GvpU is a gas vesicle protein from the Bacillaceae, and the sequence used here may be just one domain of it.

Target sequence: MTSGNKLEKDSILQLLIETVNAQDDYFLDITLNVNGTHVSGTMIPASDYLSELANEFTDDETESSIHEQLVRASESLDSNSHTEANYIHLKEANLFSESGASFPSKGSVLWRGRLSEVDGFFLGKIKES

The starting design was a helical minibinder of 63 residues: SKEALRRLYEELRRRIIEKAREKGASREALEMALYYLEVAYKGQPSLEHLRRMYEVLVKDYIN

Modelled complex:
């Protein structure tokens, strides 16, 4: 048995993540099944995720320090060419329970999760109407 | 270059179709493999990356 059975990460999804991480202007709408929850959003590079998160911390001195740290982390990812192929980063994400309720109830969130925890996926976002 | 990538994409697409015929892959498997190859291609990947996607798709859907 060659190389052992690594617990299955979806190889297609892994390559899609790598494509998104390598391109500045390529994003994919996607819906993931994670342990019975559907997570629906726009897949973005890890560096974009940190940059977007940093924008939430600009209102005071404490938030400005966090902002700077997240910007620096984002820039470090870009300059290292290091990929976060083990993680998936979404913007404008909503979570859908088995009951059909979406979370958050208003707006959307930035979301980060492990590739190894995804049970399945399809491209496209769930619409709430 | 974009032209080299386009030529590779068209060649890999043809290879998937040919392998699907040779292996007797279902119509659904062929359609999924071609779909994901196109999605990857639209991301304007490196030639190496597109070849890697091709290999995974053949393994997962065709073979």
């Amino acid at each position: 048995m060659t190389s052992g059975n690594k617990l299955e990460k979806d190889s297609i999804l892994q390559l899609l993540i790598e494509t998104v991480n390598a391109q500045d202007d390529y994003f994919l709408d996607i819906t993931l099944n994670v342990n019975g929850t559907h997570v629906s959003g726009t897949m973005i590079p890890a560096s974009d995720y940190l940059s977007e998160l940093a924008n939430e911390f600009t209102d005071d001195e404490t938030e400005s320090s966090i902002h700077e740290q997240l910007v620096r982390a984002s820039e470090s990812l870009d300059s290292n060419s290091h990929t976060e192929a083990n993680y998936i980063h979404l913007k404008e994400a909503n979570l859908f329970s088995e009951s059909g309720a979406s979370f958050p109830s208003k707006g959307s969130v930035l979301w980060r999760g492990r590739l190894s925890e995804v049970d399945g996926f399809f491209l496209g976002k769930i619409k709430e109407s | 270059s974009k032209e080299a990538l386009r030529r590779l994409y068209e060649e890999l697409r043809r290879r998937i179709i040919e392998k699907a015929r040779e292996k007797g892959a279902s119509r659904e498997a062929l359609e999924m493999a071609l779909y994901y190859l196109e999605v990857a291609y639209k991301g304007q990947p490196s030639l190496e990356h597109l070849r890697r996607m091709y290999e995974v798709l053949v393994k997962d859907y065709i073979n």

The site on GvpU combined a helical stretch (S11, I12, Q14, L15, L16, E18 and T19), strand residues L28, F121 and L123, and loop residues Q23, D25 and Y26. All the structures and binding effects here were computed, and none was measured. Each candidate carried one swap in the binder and was compared with the reference, the best design up to that point.

The first candidate was R15E, in the binder's first helix, where the arginine had no steady contact with the target. Binding was expected to stay level, and the starting design remained the reference. The glutamate found no lasting partner either, which probably explains why reversing the charge mattered so little.

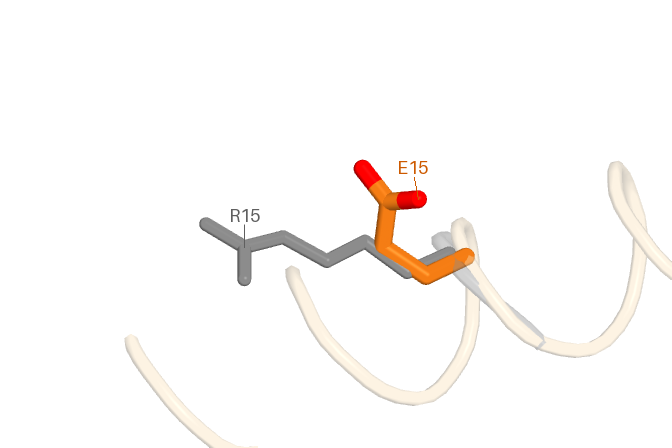
R15E, with the old side chain in gray and the new in orange; target residues are blue in these close-ups, though none is near enough to appear here. Only one of the repeated predictions is pictured each time, with dashes for its possible hydrogen bonds; only those that persist from model to model count as bonds in the text.

G43A added a methyl group in the second helix, where the glycine only grazed the target's T19, Q23 and Y26. The complex was predicted to form far less readily, and the variant could not be placed with confidence. There may have been no room for a side chain, or the backbone may have needed a shape that glycine adopts most easily.

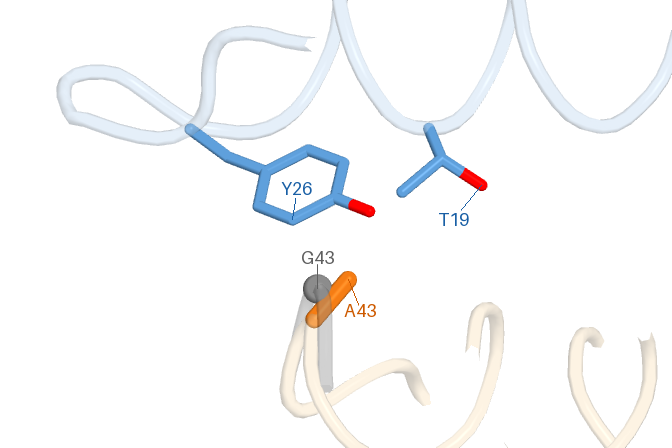
G43A beside the target's T19 and Y26.

H49I replaced a third-helix histidine that lay against the target's L15 and E18 and hydrogen-bonded to T19 and the backbone of L15. Predicted affinity stood far above that of the reference, and this candidate took its place. The isoleucine rested against E18 without those hydrogen bonds, while the binder's M53 gained contact with the target's I12. A compact nonpolar residue may have let the helix settle better against the target.

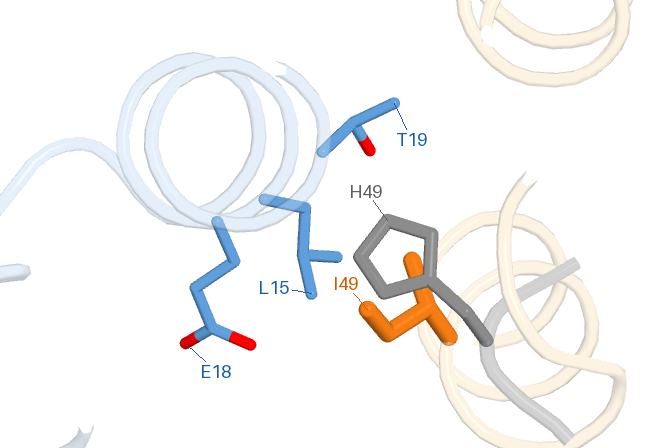
H49I with the target's L15, E18 and T19.

M53K put a charge on the third helix, where methionine nestled among the target's I12, L15 and L16. Binding was predicted to weaken sharply, and no reliable binding arrangement emerged. Lysine is about as long as methionine, but burying its charged tip among hydrocarbon side chains would likely be costly.

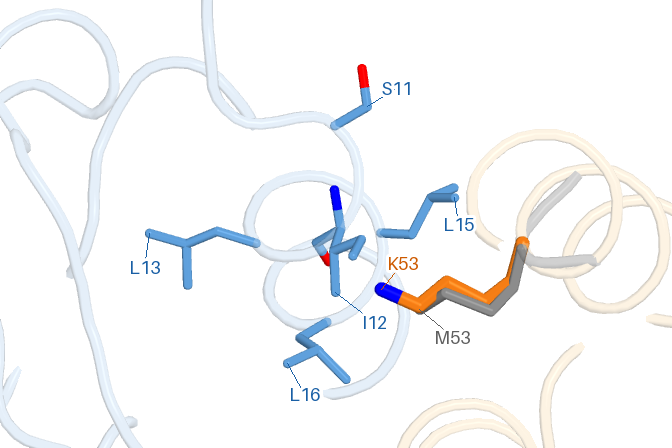
M53K laid onto the earlier design's pose, near the target's S11, I12, L13, L15 and L16.

Q44R changed a binder loop residue that made a backbone hydrogen bond to the target's Q23. Binding was expected to increase, so the reference now carried H49I+Q44R. Arginine kept that bond and added a salt bridge to the target's D25. Its long, positive side chain seemed well suited to reaching this acidic loop residue.

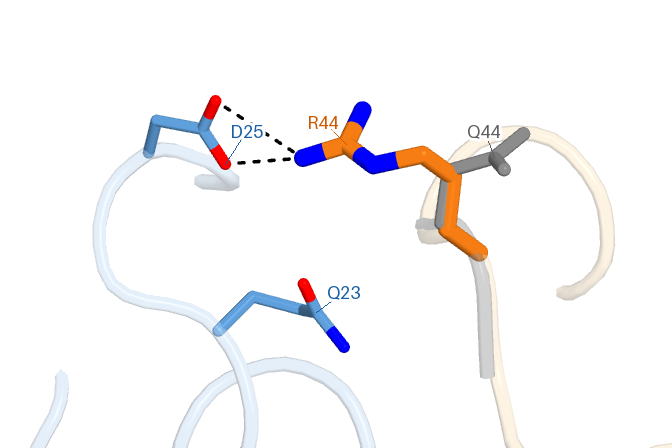
Q44R with the target's Q23 and D25.

V56L enlarged a third-helix valine that sat against the target's S11. In the prediction, the complex formed much less readily, and the binder's placement became uncertain. Leucine is hydrophobic too, but it reaches farther from the backbone and may have crowded the target's helix.

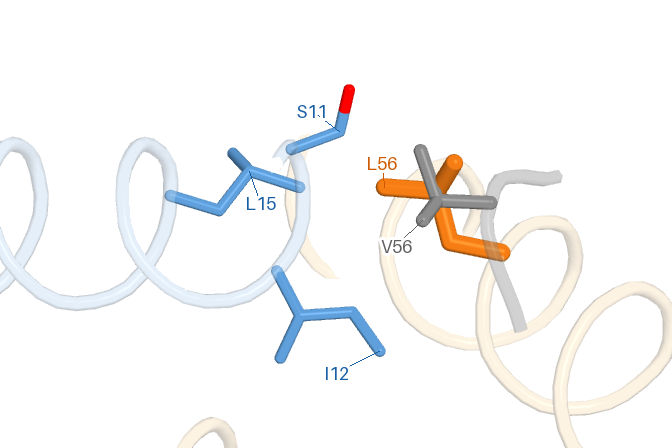
V56L near the target's S11, I12 and L15.

R52Q, also in the third helix, removed an arginine that leaned on the target's L15 and formed a salt bridge with E18. Computed affinity fell far below that of the reference, with no trustworthy model of the complex. Shorter and neutral, glutamine could not supply the charge pairing and probably covered the leucine less well.

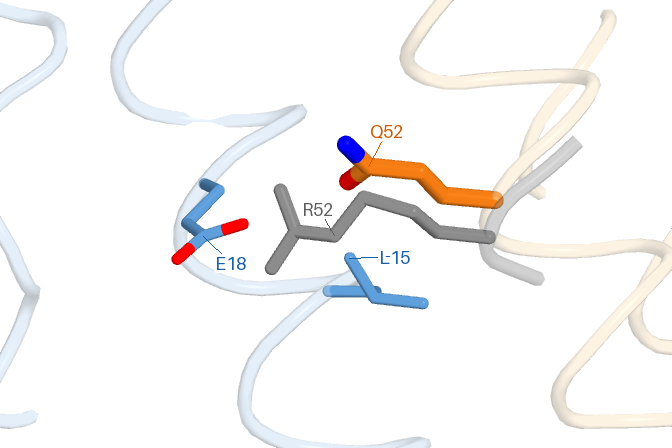
R52Q with the target's L15 and E18.

G43I placed a branched side chain at the glycine that skimmed the target's T19, Q23 and Y26. Binding was predicted to weaken greatly. The isoleucine and the binder's P45 gained contact with T19, and the binder's I49 with E18. However, the binder's V39 lost its backbone hydrogen bond to Y26 and its contact with L28, and R44 lost its bridge to D25. The added bulk seemed to push this part of the binder off the target's loop.

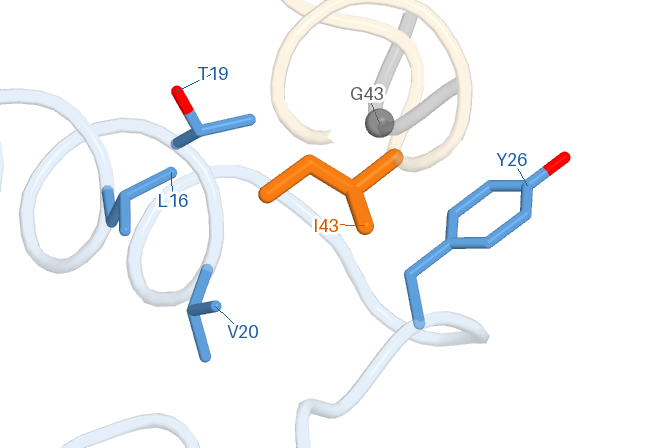
G43I among the target's L16, T19, V20 and Y26.

Y61W enlarged an aromatic residue near the end of the third helix, where tyrosine touched the target's I12. Binding was expected to decrease steeply. Tryptophan still met I12, so the contacts did not explain the loss.

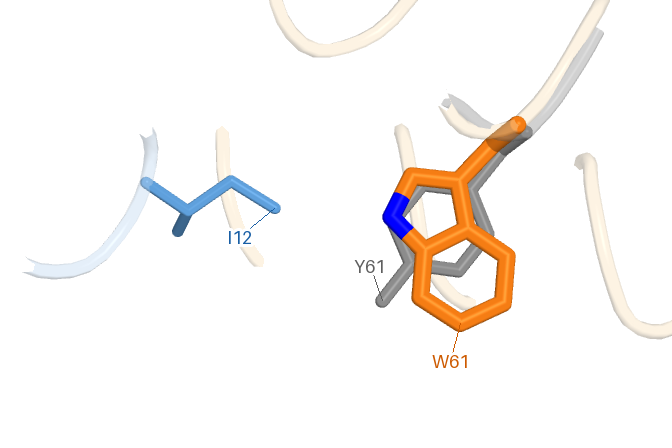
Y61W beside the target's I12.

Y36K replaced a second-helix tyrosine that lay across the target's I12, F121 and L123. The modelled complex formed far less readily, and no dependable pose was found. A broad ring can cover such a hydrophobic patch, whereas a slim, charged lysine probably left it poorly shielded.

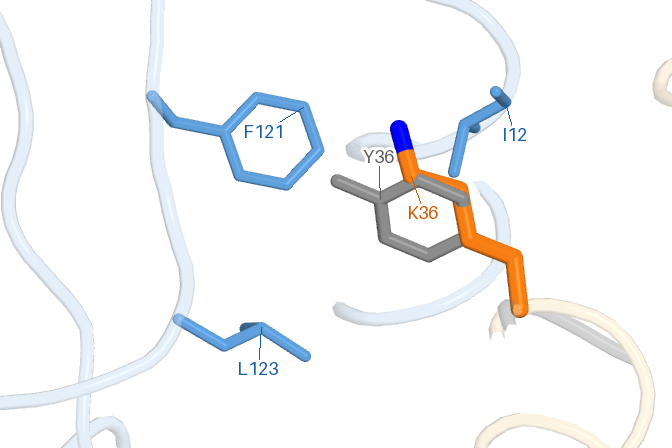
Y36K laid onto the earlier design's pose, with the target's I12, F121 and L123.

I49K revisited the third-helix isoleucine, which in the current reference only brushed the target's L15, E18 and T19. Predicted affinity stood below that of the reference. Yet lysine lay against L15 and E18 and formed a salt bridge with the latter. Like histidine, it made polar contacts but trailed isoleucine, suggesting that these did not repay the cost of taking a polar group out of water.

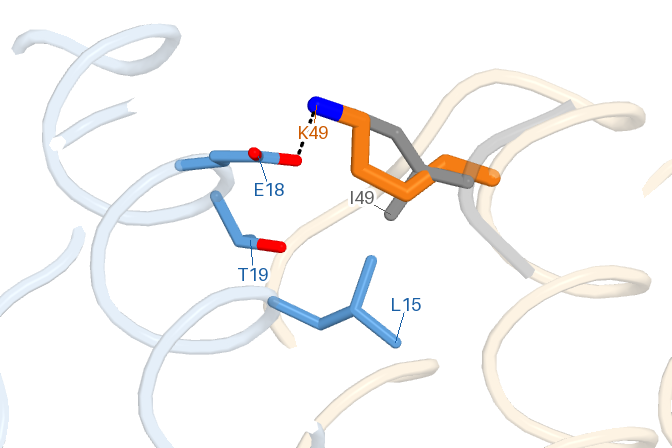
I49K with the target's L15, E18 and T19.

G43R tried a long, charged side chain at the glycine lying lightly against the target's T19, Q23 and Y26. Binding was predicted to become much weaker, and the binder's position was left in doubt. With alanine, isoleucine and arginine all faring poorly, the likeliest reading was that this spot needed glycine's small size or backbone freedom.

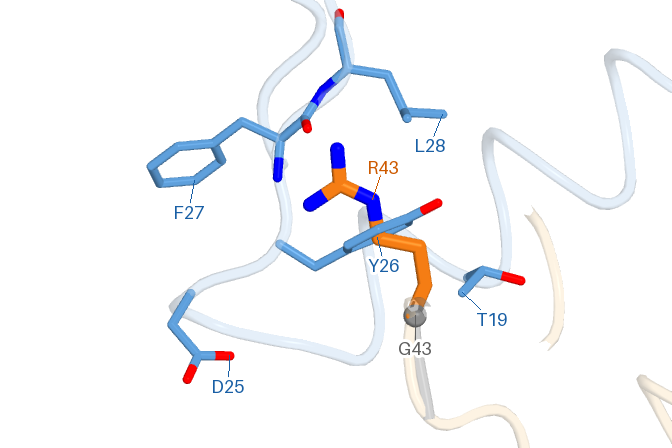
G43R laid onto the earlier design's pose, near the target's T19, D25, Y26, F27 and L28.

R44H altered the loop arginine, with its backbone hydrogen bond to the target's Q23 and its salt bridge to D25. Binding was expected to decrease relative to the reference. Histidine preserved the backbone bond but not the bridge, probably because it is shorter and mostly uncharged at neutral pH.

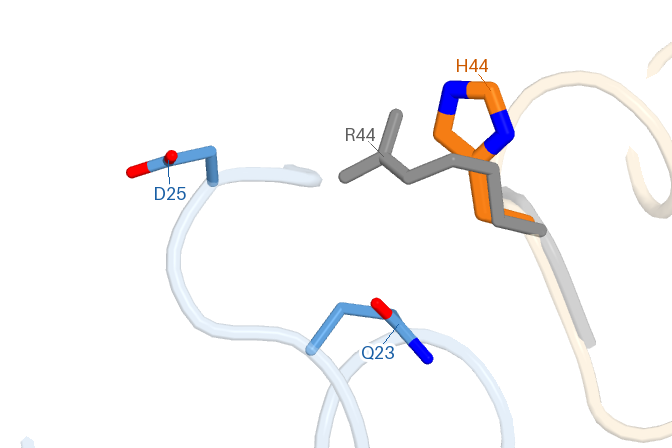
R44H with the target's Q23 and D25.

R44V put a small hydrophobic residue in place of the same arginine, the partner of the target's Q23 and D25. The complex was predicted to form less readily. Again only the backbone bond remained. Glutamine, histidine and valine all made that bond, so arginine's advantage most likely came from its pairing with D25.

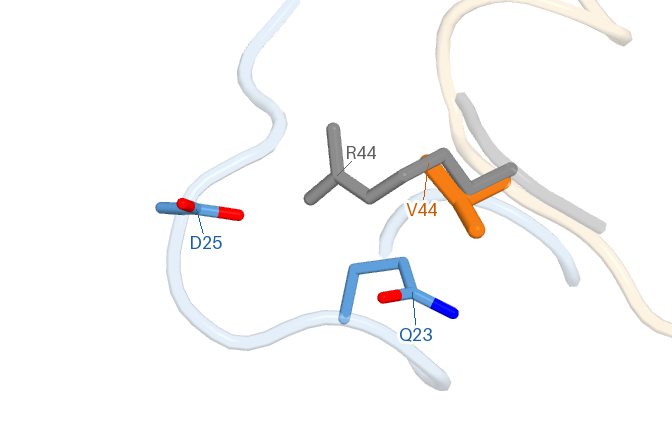
R44V with the target's Q23 and D25.

A40V enlarged a second-helix alanine that made only glancing contact with the target's L16, T19 and Y26. Computed affinity rose above that of the reference, and the swap was kept. Valine itself only brushed L16 and T19, but the binder's K42 now rested against Y26. A little extra bulk may have improved how the helix sat, though the contacts did not establish the cause.

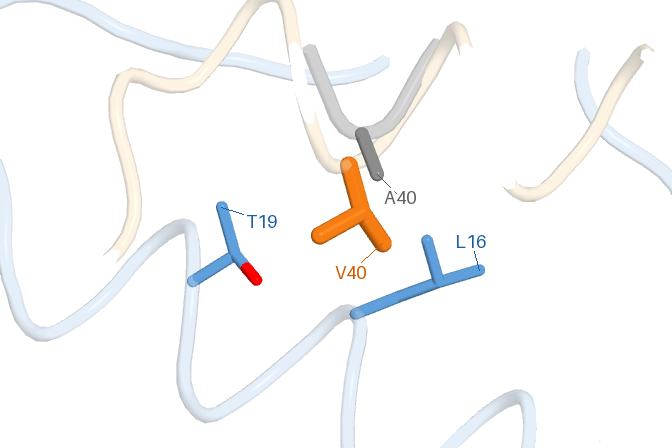
A40V near the target's L16 and T19.

Y35I replaced a second-helix tyrosine that rested on the target's L123. Binding was predicted to weaken, and the reference stayed as it was. Isoleucine made no steady contact with the target, suggesting that hydrophobic character was not enough without the ring's reach.

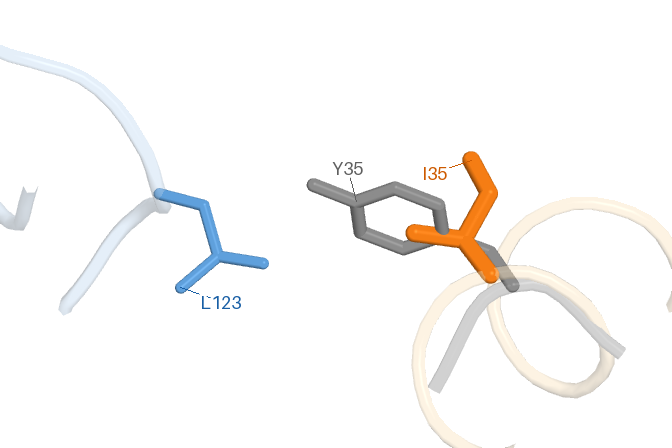
Y35I beside the target's L123.

The best design overall carried A40V+Q44R+H49I. Its interface was modelled with confidence, and it was predicted to bind far better than the starting design.

Final sequence: SKEALRRLYEELRRRIIEKAREKGASREALEMALYYLEVVYKGRPSLEILRRMYEVLVKDYIN

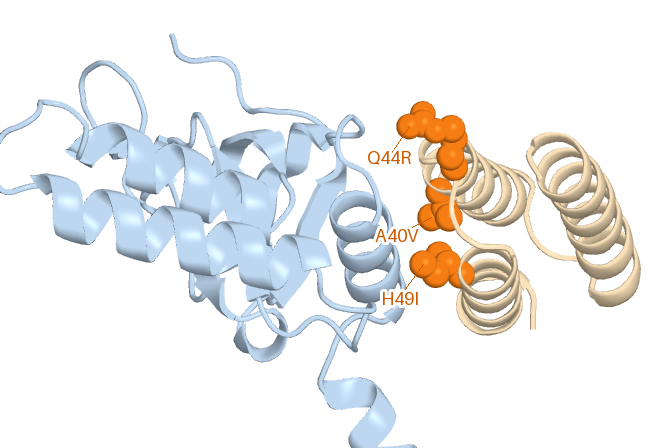
The final complex, with the target in pale blue, the binder in pale orange and the side chains that differ from the start as orange spheres.

The predictions favored a closely fitted hydrophobic core. On the binder's second helix, Y36 covered the target's I12, F121 and L123, and Y35 reached L123. On its third helix, M53 and V56 met the target's surface around I12 and L15. The binder's V39 (against L28 and L123, with a backbone hydrogen bond to Y26) and L57 (against I12) also contributed contacts, but were never varied.

Around that core, the predictions favored arginines at binder positions 44 and 52, paired with the target's D25 and E18, along with compact nonpolar residues at 40 and 49 and glycine at 43. They argued against lysine at 36, 49 or 53, a shorter side chain at 35, and extra bulk at 43, 56 or 61. A new salt bridge or a larger hydrophobic residue was expected to help only where the position suited it.